# Tuning a nanobody against a staphylococcal transcription regulator

A phenylalanine lies on a strand of the target, a transcription regulator from Staphylococcus, offering an aromatic surface among charged side chains. The starting nanobody covers this ring and the neighboring strands and loop.

Target sequence: MCKAEINGIMNEYNVYQSKVIVAESYLIDHNKVEIGKIYKLNDGSEQFFKVERLKGVFAWGFRINSAEPEEGLPLALLKI

Starting nanobody: QVQLVESGGGLVQAGDSLRLSCAASGRTSSNAVMGWFRQALGKEREFVAVIDLSNDDTYYTDSVKGRFTISRDNAKNTVYLQMNSLKPEDTAVYYCARKDYYKDPYTGEHKSETYWGQGTQVTVSS

Predicted complex (target, then binder):
Amino acid sequence: MCKAEINGIMNEYNVYQSKVIVAESYLIDHNKVEIGKIYKLNDGSEQFFKVERLKGVFAWGFRINSAEPEEGLPLALLKI
Amino acid sequence: QVQLVESGGGLVQAGDSLRLSCAASGRTSSNAVMGWFRQALGKEREFVAVIDLSNDDTYYTDSVKGRFTISRDNAKNTVYLQMNSLKPEDTAVYYCARKDYYKDPYTGEHKSETYWGQGTQVTVSS
């Protein structure tokens, strides 16, 4: 199996897992996520995310470990 | 703007303790986080610890949990990192960092600004 074929399989797997995480976020009790609080991410990255606002099944805020602009993450990515 | 000055680094032996300090001057905001990153020679800068200045909640990378404690003194605008049970793997330049969060008054956009200190060397010999 060449490197391009392996990368293609991994990309499809990652898209599927992203859809699963968004679907799982519909099961999260919105009231258990606190605005202004910092959460560890459930993606193995050792990153922390400060929640500034909630919109649907997404938490909008900032990663503490980077200078990236505000982003929306599915609630299931937060280690509550 | 905000200026950060680190102090307290040095050369110690494995098992020793050190206390780093970071004094912030300039504009202060209650919606901010402040803490420490480190960079070992030839490696990428990594997160160590942060304290949320609005509520004193603390967060640590896994490799330092139970050994390092972050704290602050509001009266002095200073954040501390107590580093106990130091290991050679903790050898790095330690950078103080501060991230302020705000809402742009003209656009309504949520923004942040990040400030860095110049670093203090911590060397842990075996």

All structures and binding effects here are computed by a model, not measured. Numbering runs sequentially along each chain and follows no antibody scheme.

At the outset, the binder's CDR3 gathers Y101, H110 and S112 around that phenylalanine, target F62. Binder V33, V50 and K99 meet target I64, while binder Y59 lies across target I38 and F48. Each mutant is built on the best design so far, the baseline, and compared with it.

## 1. H110N

The CDR3 swap H110N comes out ahead in the prediction. The histidine rests against target R53, F62 and E70. Asparagine keeps F62, trades R53 for E52 and adds a hydrogen bond to E70. A compact amide probably suits this partly acidic edge better than the ring does. This mutant becomes the baseline.

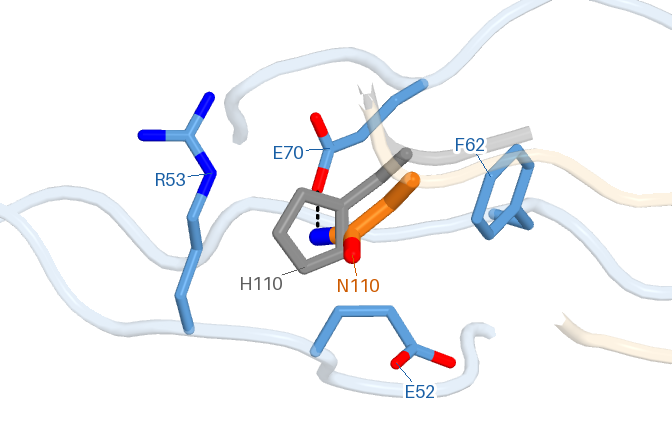
H110N beside target E52, R53, F62 and E70, with the old side chain gray, the new one orange and target residues blue. Here and below, any dashes link polar atoms that lie close in one sampled model; the description keeps to bonds found in a majority of the models.

## 2. Y59F, K111N and S112Y

Combining Y59F in CDR2 with K111N and S112Y in CDR3 is strongly disfavored by the calculation. In the baseline, binder Y59 covers target I38 and F48, while binder S112 meets target F62 and binder K111 only grazes it. The swaps remove a hydroxyl, remove a charge and add bulk, respectively. The mutant cannot be placed reliably, so no single swap takes the blame, and none is kept.

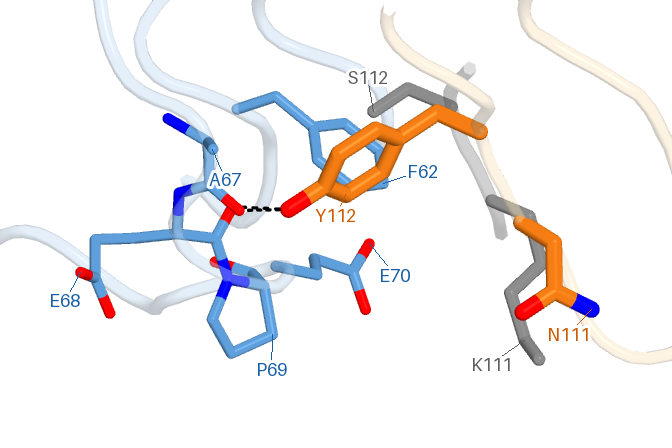
S112Y and K111N with target F62, A67, E68, P69 and E70.

## 3. S112Y

On its own, S112Y gives a far poorer predicted binder. The small serine fits against target F62, whereas the tyrosine mutant has no dependable binding geometry. The loop, as it stands, may be unable to accommodate the ring. This swap could account for the previous result, leaving the effects of Y59F and K111N unresolved. The baseline stands.

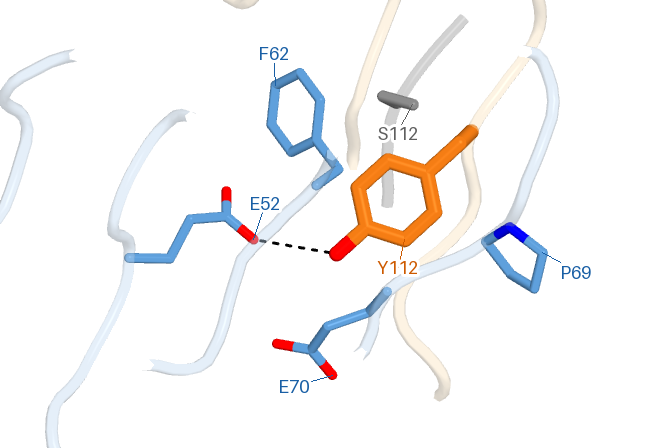
S112Y with target E52, F62, P69 and E70.

## 4. Y106V

Y106V, in CDR3, leaves predicted binding about level. Neither tyrosine nor valine makes lasting contact with the target, which probably explains why losing the ring matters so little. The swap is not carried forward.

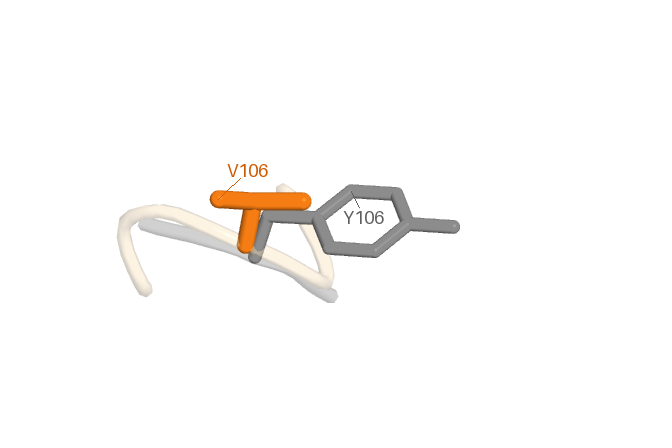
Y106V, with no target residue near enough to draw.

## 5. Y59W

In CDR2, Y59W is predicted to diminish binding sharply. Tyrosine lies on the hydrophobic pair of target I38 and F48, and with tryptophan the model finds no convincing placement. Aromatic character alone seems insufficient, perhaps because the fused rings have the wrong shape for this patch. Tyrosine stays.

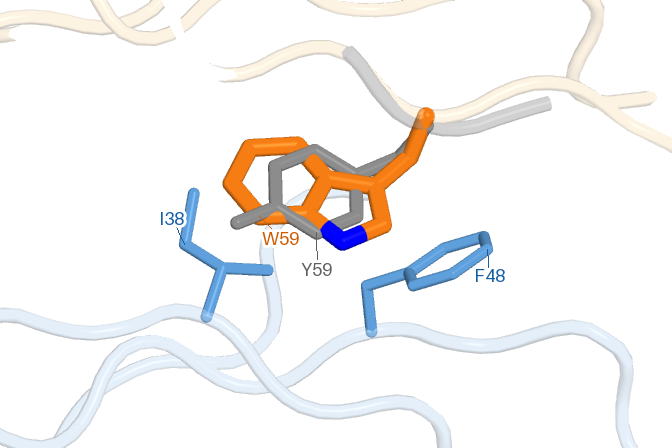
Y59W with target I38 and F48.

## 6. Y101V

The CDR3 mutant Y101V comes out behind in the prediction and is dropped. Tyrosine contacts target K50 and F62, where a ring can lie against both the lysine's hydrocarbon stem and the phenyl group. The valine's contacts are uncertain, but a short, branched side chain probably cannot span the same surface.

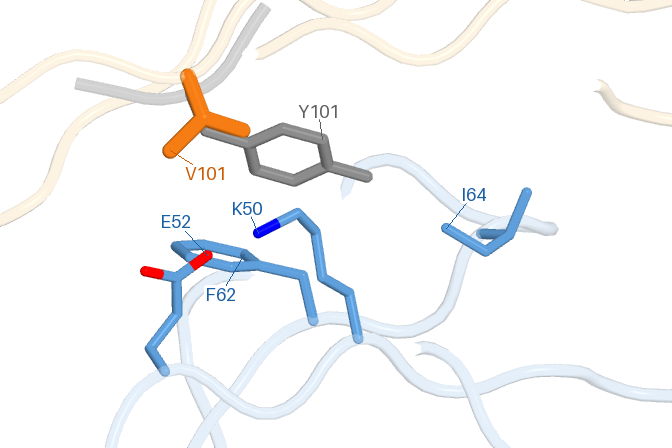
Y101V laid onto the earlier design's pose, with target K50, E52, F62 and I64.

## 7. Y59N, K99R and Y101W

Together, Y59N in CDR2 and K99R and Y101W in CDR3 make a much poorer predicted binder. Binder Y59 and Y101 normally supply ring contacts, while binder K99 leans on target I64 and hydrogen-bonds to the backbone of target S66. No trustworthy complex emerges for the mutant. Lost hydrophobic surface in CDR2 or crowding in CDR3 could be responsible, and all three swaps are discarded.

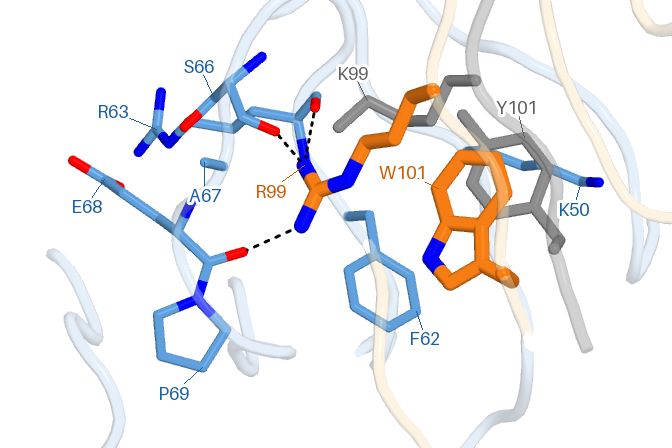
K99R and Y101W with target K50, F62, R63 and S66 through P69.

## 8. S29F, Y101F and S112Y

Together, S29F in CDR1 and Y101F and S112Y in CDR3 are predicted to boost binding. Binder position 29 has no stable target contact before or after. Binder F101 keeps the contacts with target K50 and F62, so these do not require the hydroxyl. Binder Y112 retains target F62 and reaches target A67 and E68, hydrogen-bonding to their backbone. Binder K99 also gains hydrogen bonds to the backbone of target R63 and I64.

S112Y was strongly disfavored alone, so its effect depends on its companions. Removing the hydroxyl at binder position 101 may let both rings settle around target F62, though an indirect effect of S29F cannot be excluded. All three swaps enter the baseline.

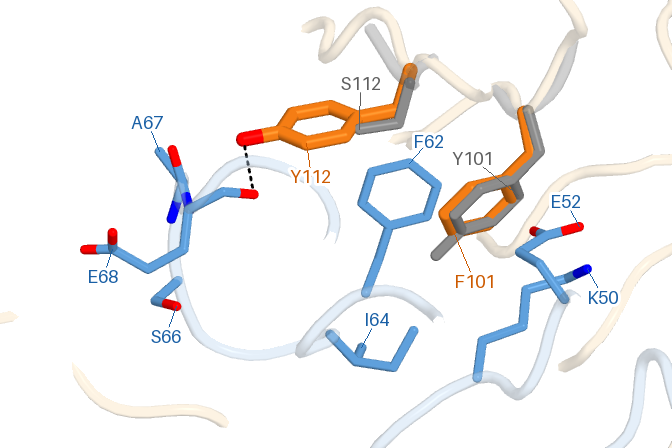
Y101F and S112Y with target K50, E52, F62, I64, S66, A67 and E68.

## 9. F101Y, N110H and Y112S

Reverting CDR3 with F101Y, N110H and Y112S puts the mutant far behind in the prediction. Binder Y101 still meets target K50 and F62, but the histidine gives up the hydrogen bond to target E70, and the serine no longer reaches target A67 and E68. Binder F47 also loses touch with target N65.

This mutant is the starting sequence plus S29F, so that swap alone cannot reproduce the predicted gains. The baseline is unchanged.

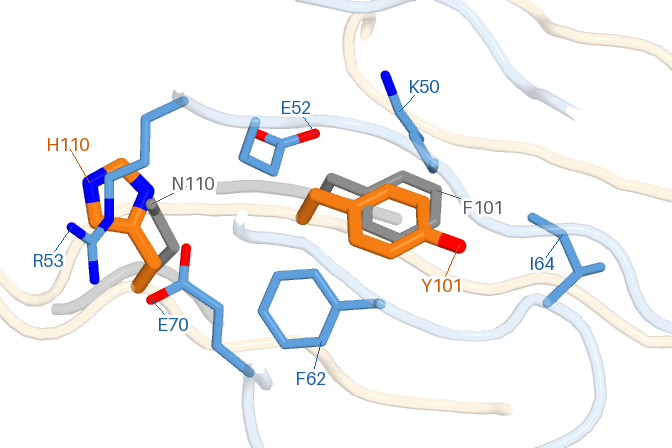
N110H and F101Y with target K50, E52, R53, F62, I64 and E70.

## 10. Y59I

The calculation heavily disfavors Y59I in CDR2. The tyrosine's fit against target I38 and F48 gives way to an unresolved binding mode. Isoleucine is hydrophobic too, so this result and Y59W suggest that the patch selects for the shape of a single flat ring. Tyrosine is retained.

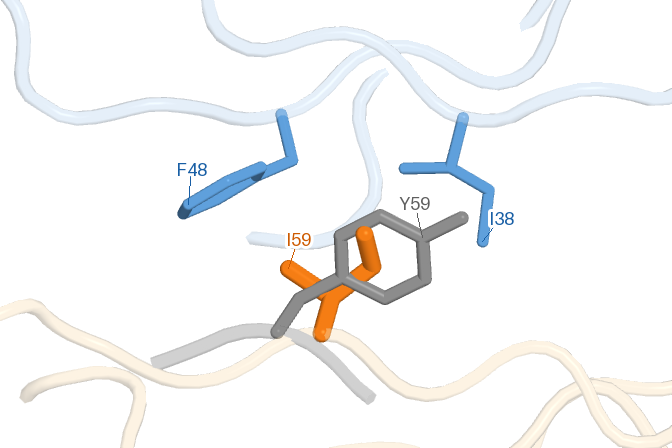
Y59I with target I38 and F48.

## 11. F29S, N110H and Y112P

F29S in CDR1, with N110H and Y112P in CDR3, is predicted to diminish binding greatly. Binder F29 has no steady partner, but binder N110 bonds to target E70 and binder Y112 to the target's loop backbone. Both bonding side chains are replaced, and proline may also distort CDR3. The mutant's placement is too uncertain to separate these effects, and it is set aside.

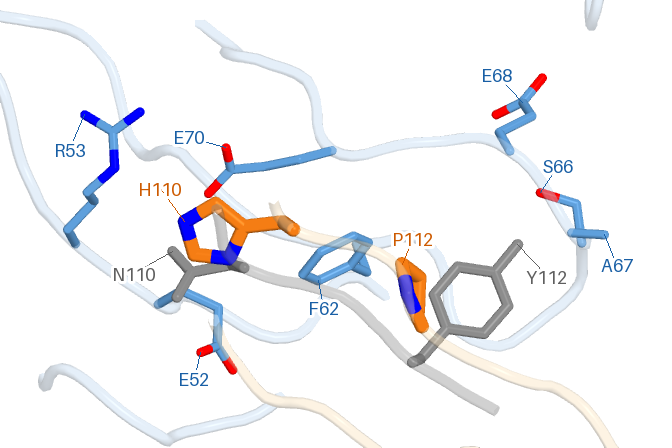
N110H and Y112P with target E52, R53, F62, S66, A67, E68 and E70.

## 12. N31L

N31L, in CDR1, yields a far poorer predicted binder. Asparagine hydrogen-bonds to target K50, while the leucine mutant has no well-defined docking position. Leucine is similar in size but its side chain cannot accept a hydrogen bond, so polarity probably matters beside this lysine. Asparagine stays.

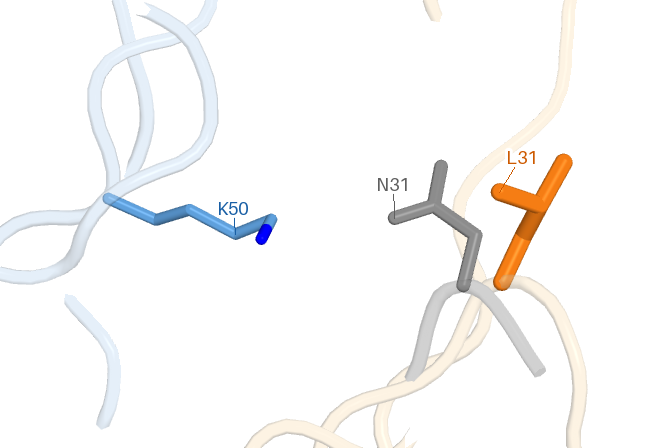
N31L with target K50.

## 13. F101I

With F101I in CDR3, the design falls well behind in the prediction. Phenylalanine sits against target K50 and F62, and the model cannot settle on a complex with isoleucine. As with valine earlier, a branched aliphatic group seems a poor substitute for the ring's reach and flat face. The baseline keeps F101.

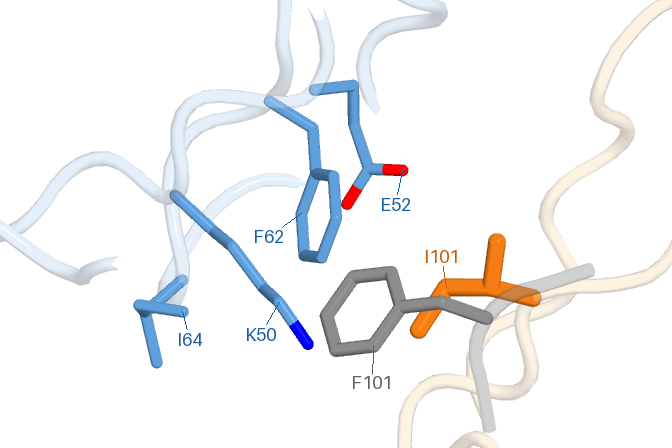
F101I with target K50, E52, F62 and I64.

## 14. N110Y

The CDR3 swap N110Y is strongly disfavored by the calculation. Asparagine nestles among target E52, F62 and E70, bonding to the last, while the tyrosine's contacts cannot be assigned reliably. Both histidine and tyrosine trail asparagine, which suggests a preference for a small polar side chain. The swap is dropped.

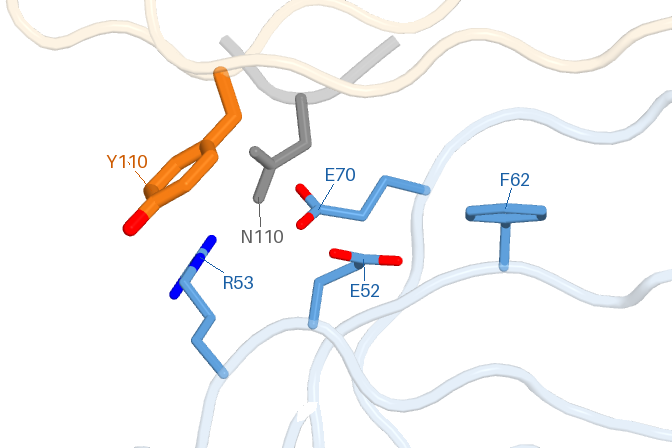
N110Y with target E52, R53, F62 and E70.

## 15. D52F

D52F, in CDR2, comes out far behind in the prediction. The aspartate only brushes target G36 and I38. Phenylalanine instead contacts target A23 and Y26, with the nanobody docked differently. The ring may not fit the original interface, so a light contact need not mean spare room. The baseline holds.

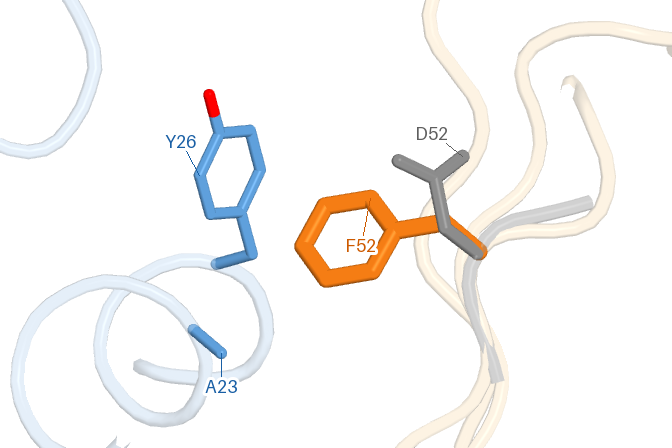
D52F with target A23 and Y26, the old binder laid onto the new pose.

## 16. T114D

The calculation favors T114D, in CDR3. Threonine has no persistent target contact, and aspartate only skims target A67. Elsewhere, binder K99 rests against target I64 again and loses its hydrogen bonds to the backbone of target R63 and I64. These contacts do not clearly explain the gain. The mutant becomes the baseline.

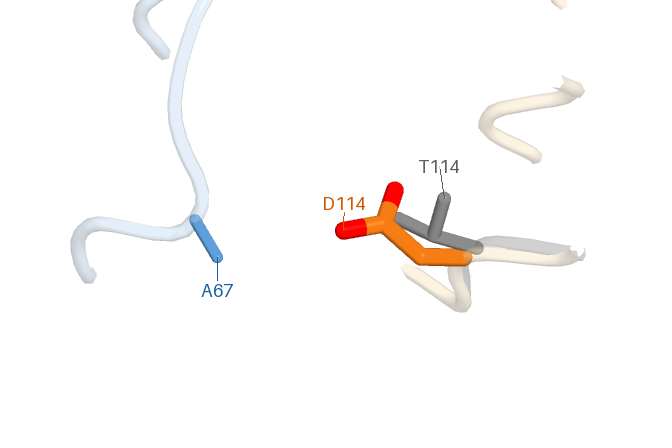
T114D with target A67.

## 17. D57Q, K99W and D114Y

D57Q in CDR2, with K99W and D114Y in CDR3, is predicted to diminish binding severely. In the baseline, binder D57 forms a salt bridge with target K37, binder K99 engages target I64 and S66, and binder D114 lightly touches target A67. The mutant has no credible docked structure. Losing the charge pair or crowding the target loop with large rings could explain this, but neither is isolated. None of the swaps is kept.

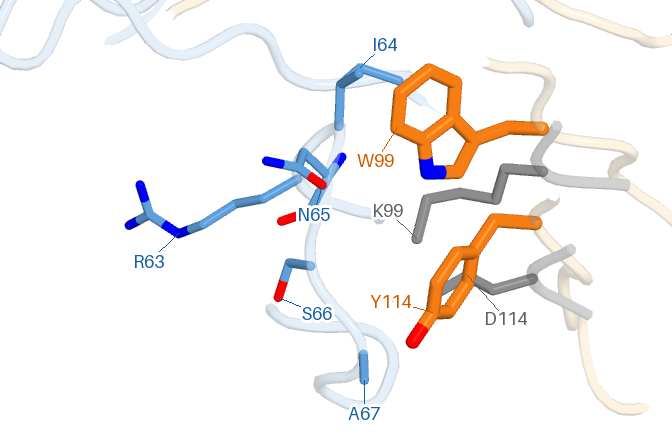
K99W and D114Y with target R63, I64, N65, S66 and A67.

## What this target wants from a binder

The best design is mutant 16, carrying S29F, Y101F, H110N, S112Y and T114D. It is a far better predicted binder than the start, with a moderately confident modelled interface.

Final nanobody: QVQLVESGGGLVQAGDSLRLSCAASGRTFSNAVMGWFRQALGKEREFVAVIDLSNDDTYYTDSVKGRFTISRDNAKNTVYLQMNSLKPEDTAVYYCARKDFYKDPYTGENKYEDYWGQGTQVTVSS

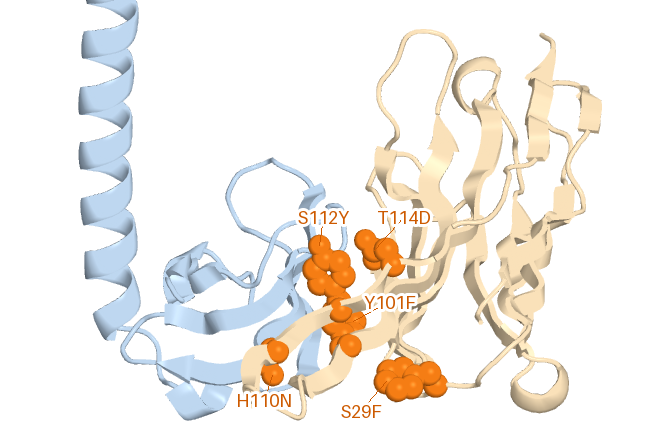
The whole final complex, target pale blue and binder pale orange, with side chains that differ from the start as orange spheres.

Around target F62, the predictions favor phenylalanine at binder position 101, a small amide at 110 bonding to target E70, and tyrosine at 112 reaching the backbone of target A67 and E68. That tyrosine is favored only in the company of binder F29 and F101. Aspartate is preferred to threonine at binder position 114, for unclear reasons.

At target I38 and F48, the predictions favor keeping binder Y59. Binder K99 holds target I64 and S66, and binder D57 pairs with target K37, though neither was swapped alone. Untested contacts complete the interface: binder V33 meets target I64, framework F37 and F47 cover target N65, and framework T61 and D62 bond to target E46, with D62 also forming a salt bridge to target K40.

On the binder, the predictions argue against branched aliphatic residues at 59 or 101, tryptophan at 59, bulky rings at 52 or 110, and leucine in place of the polar N31.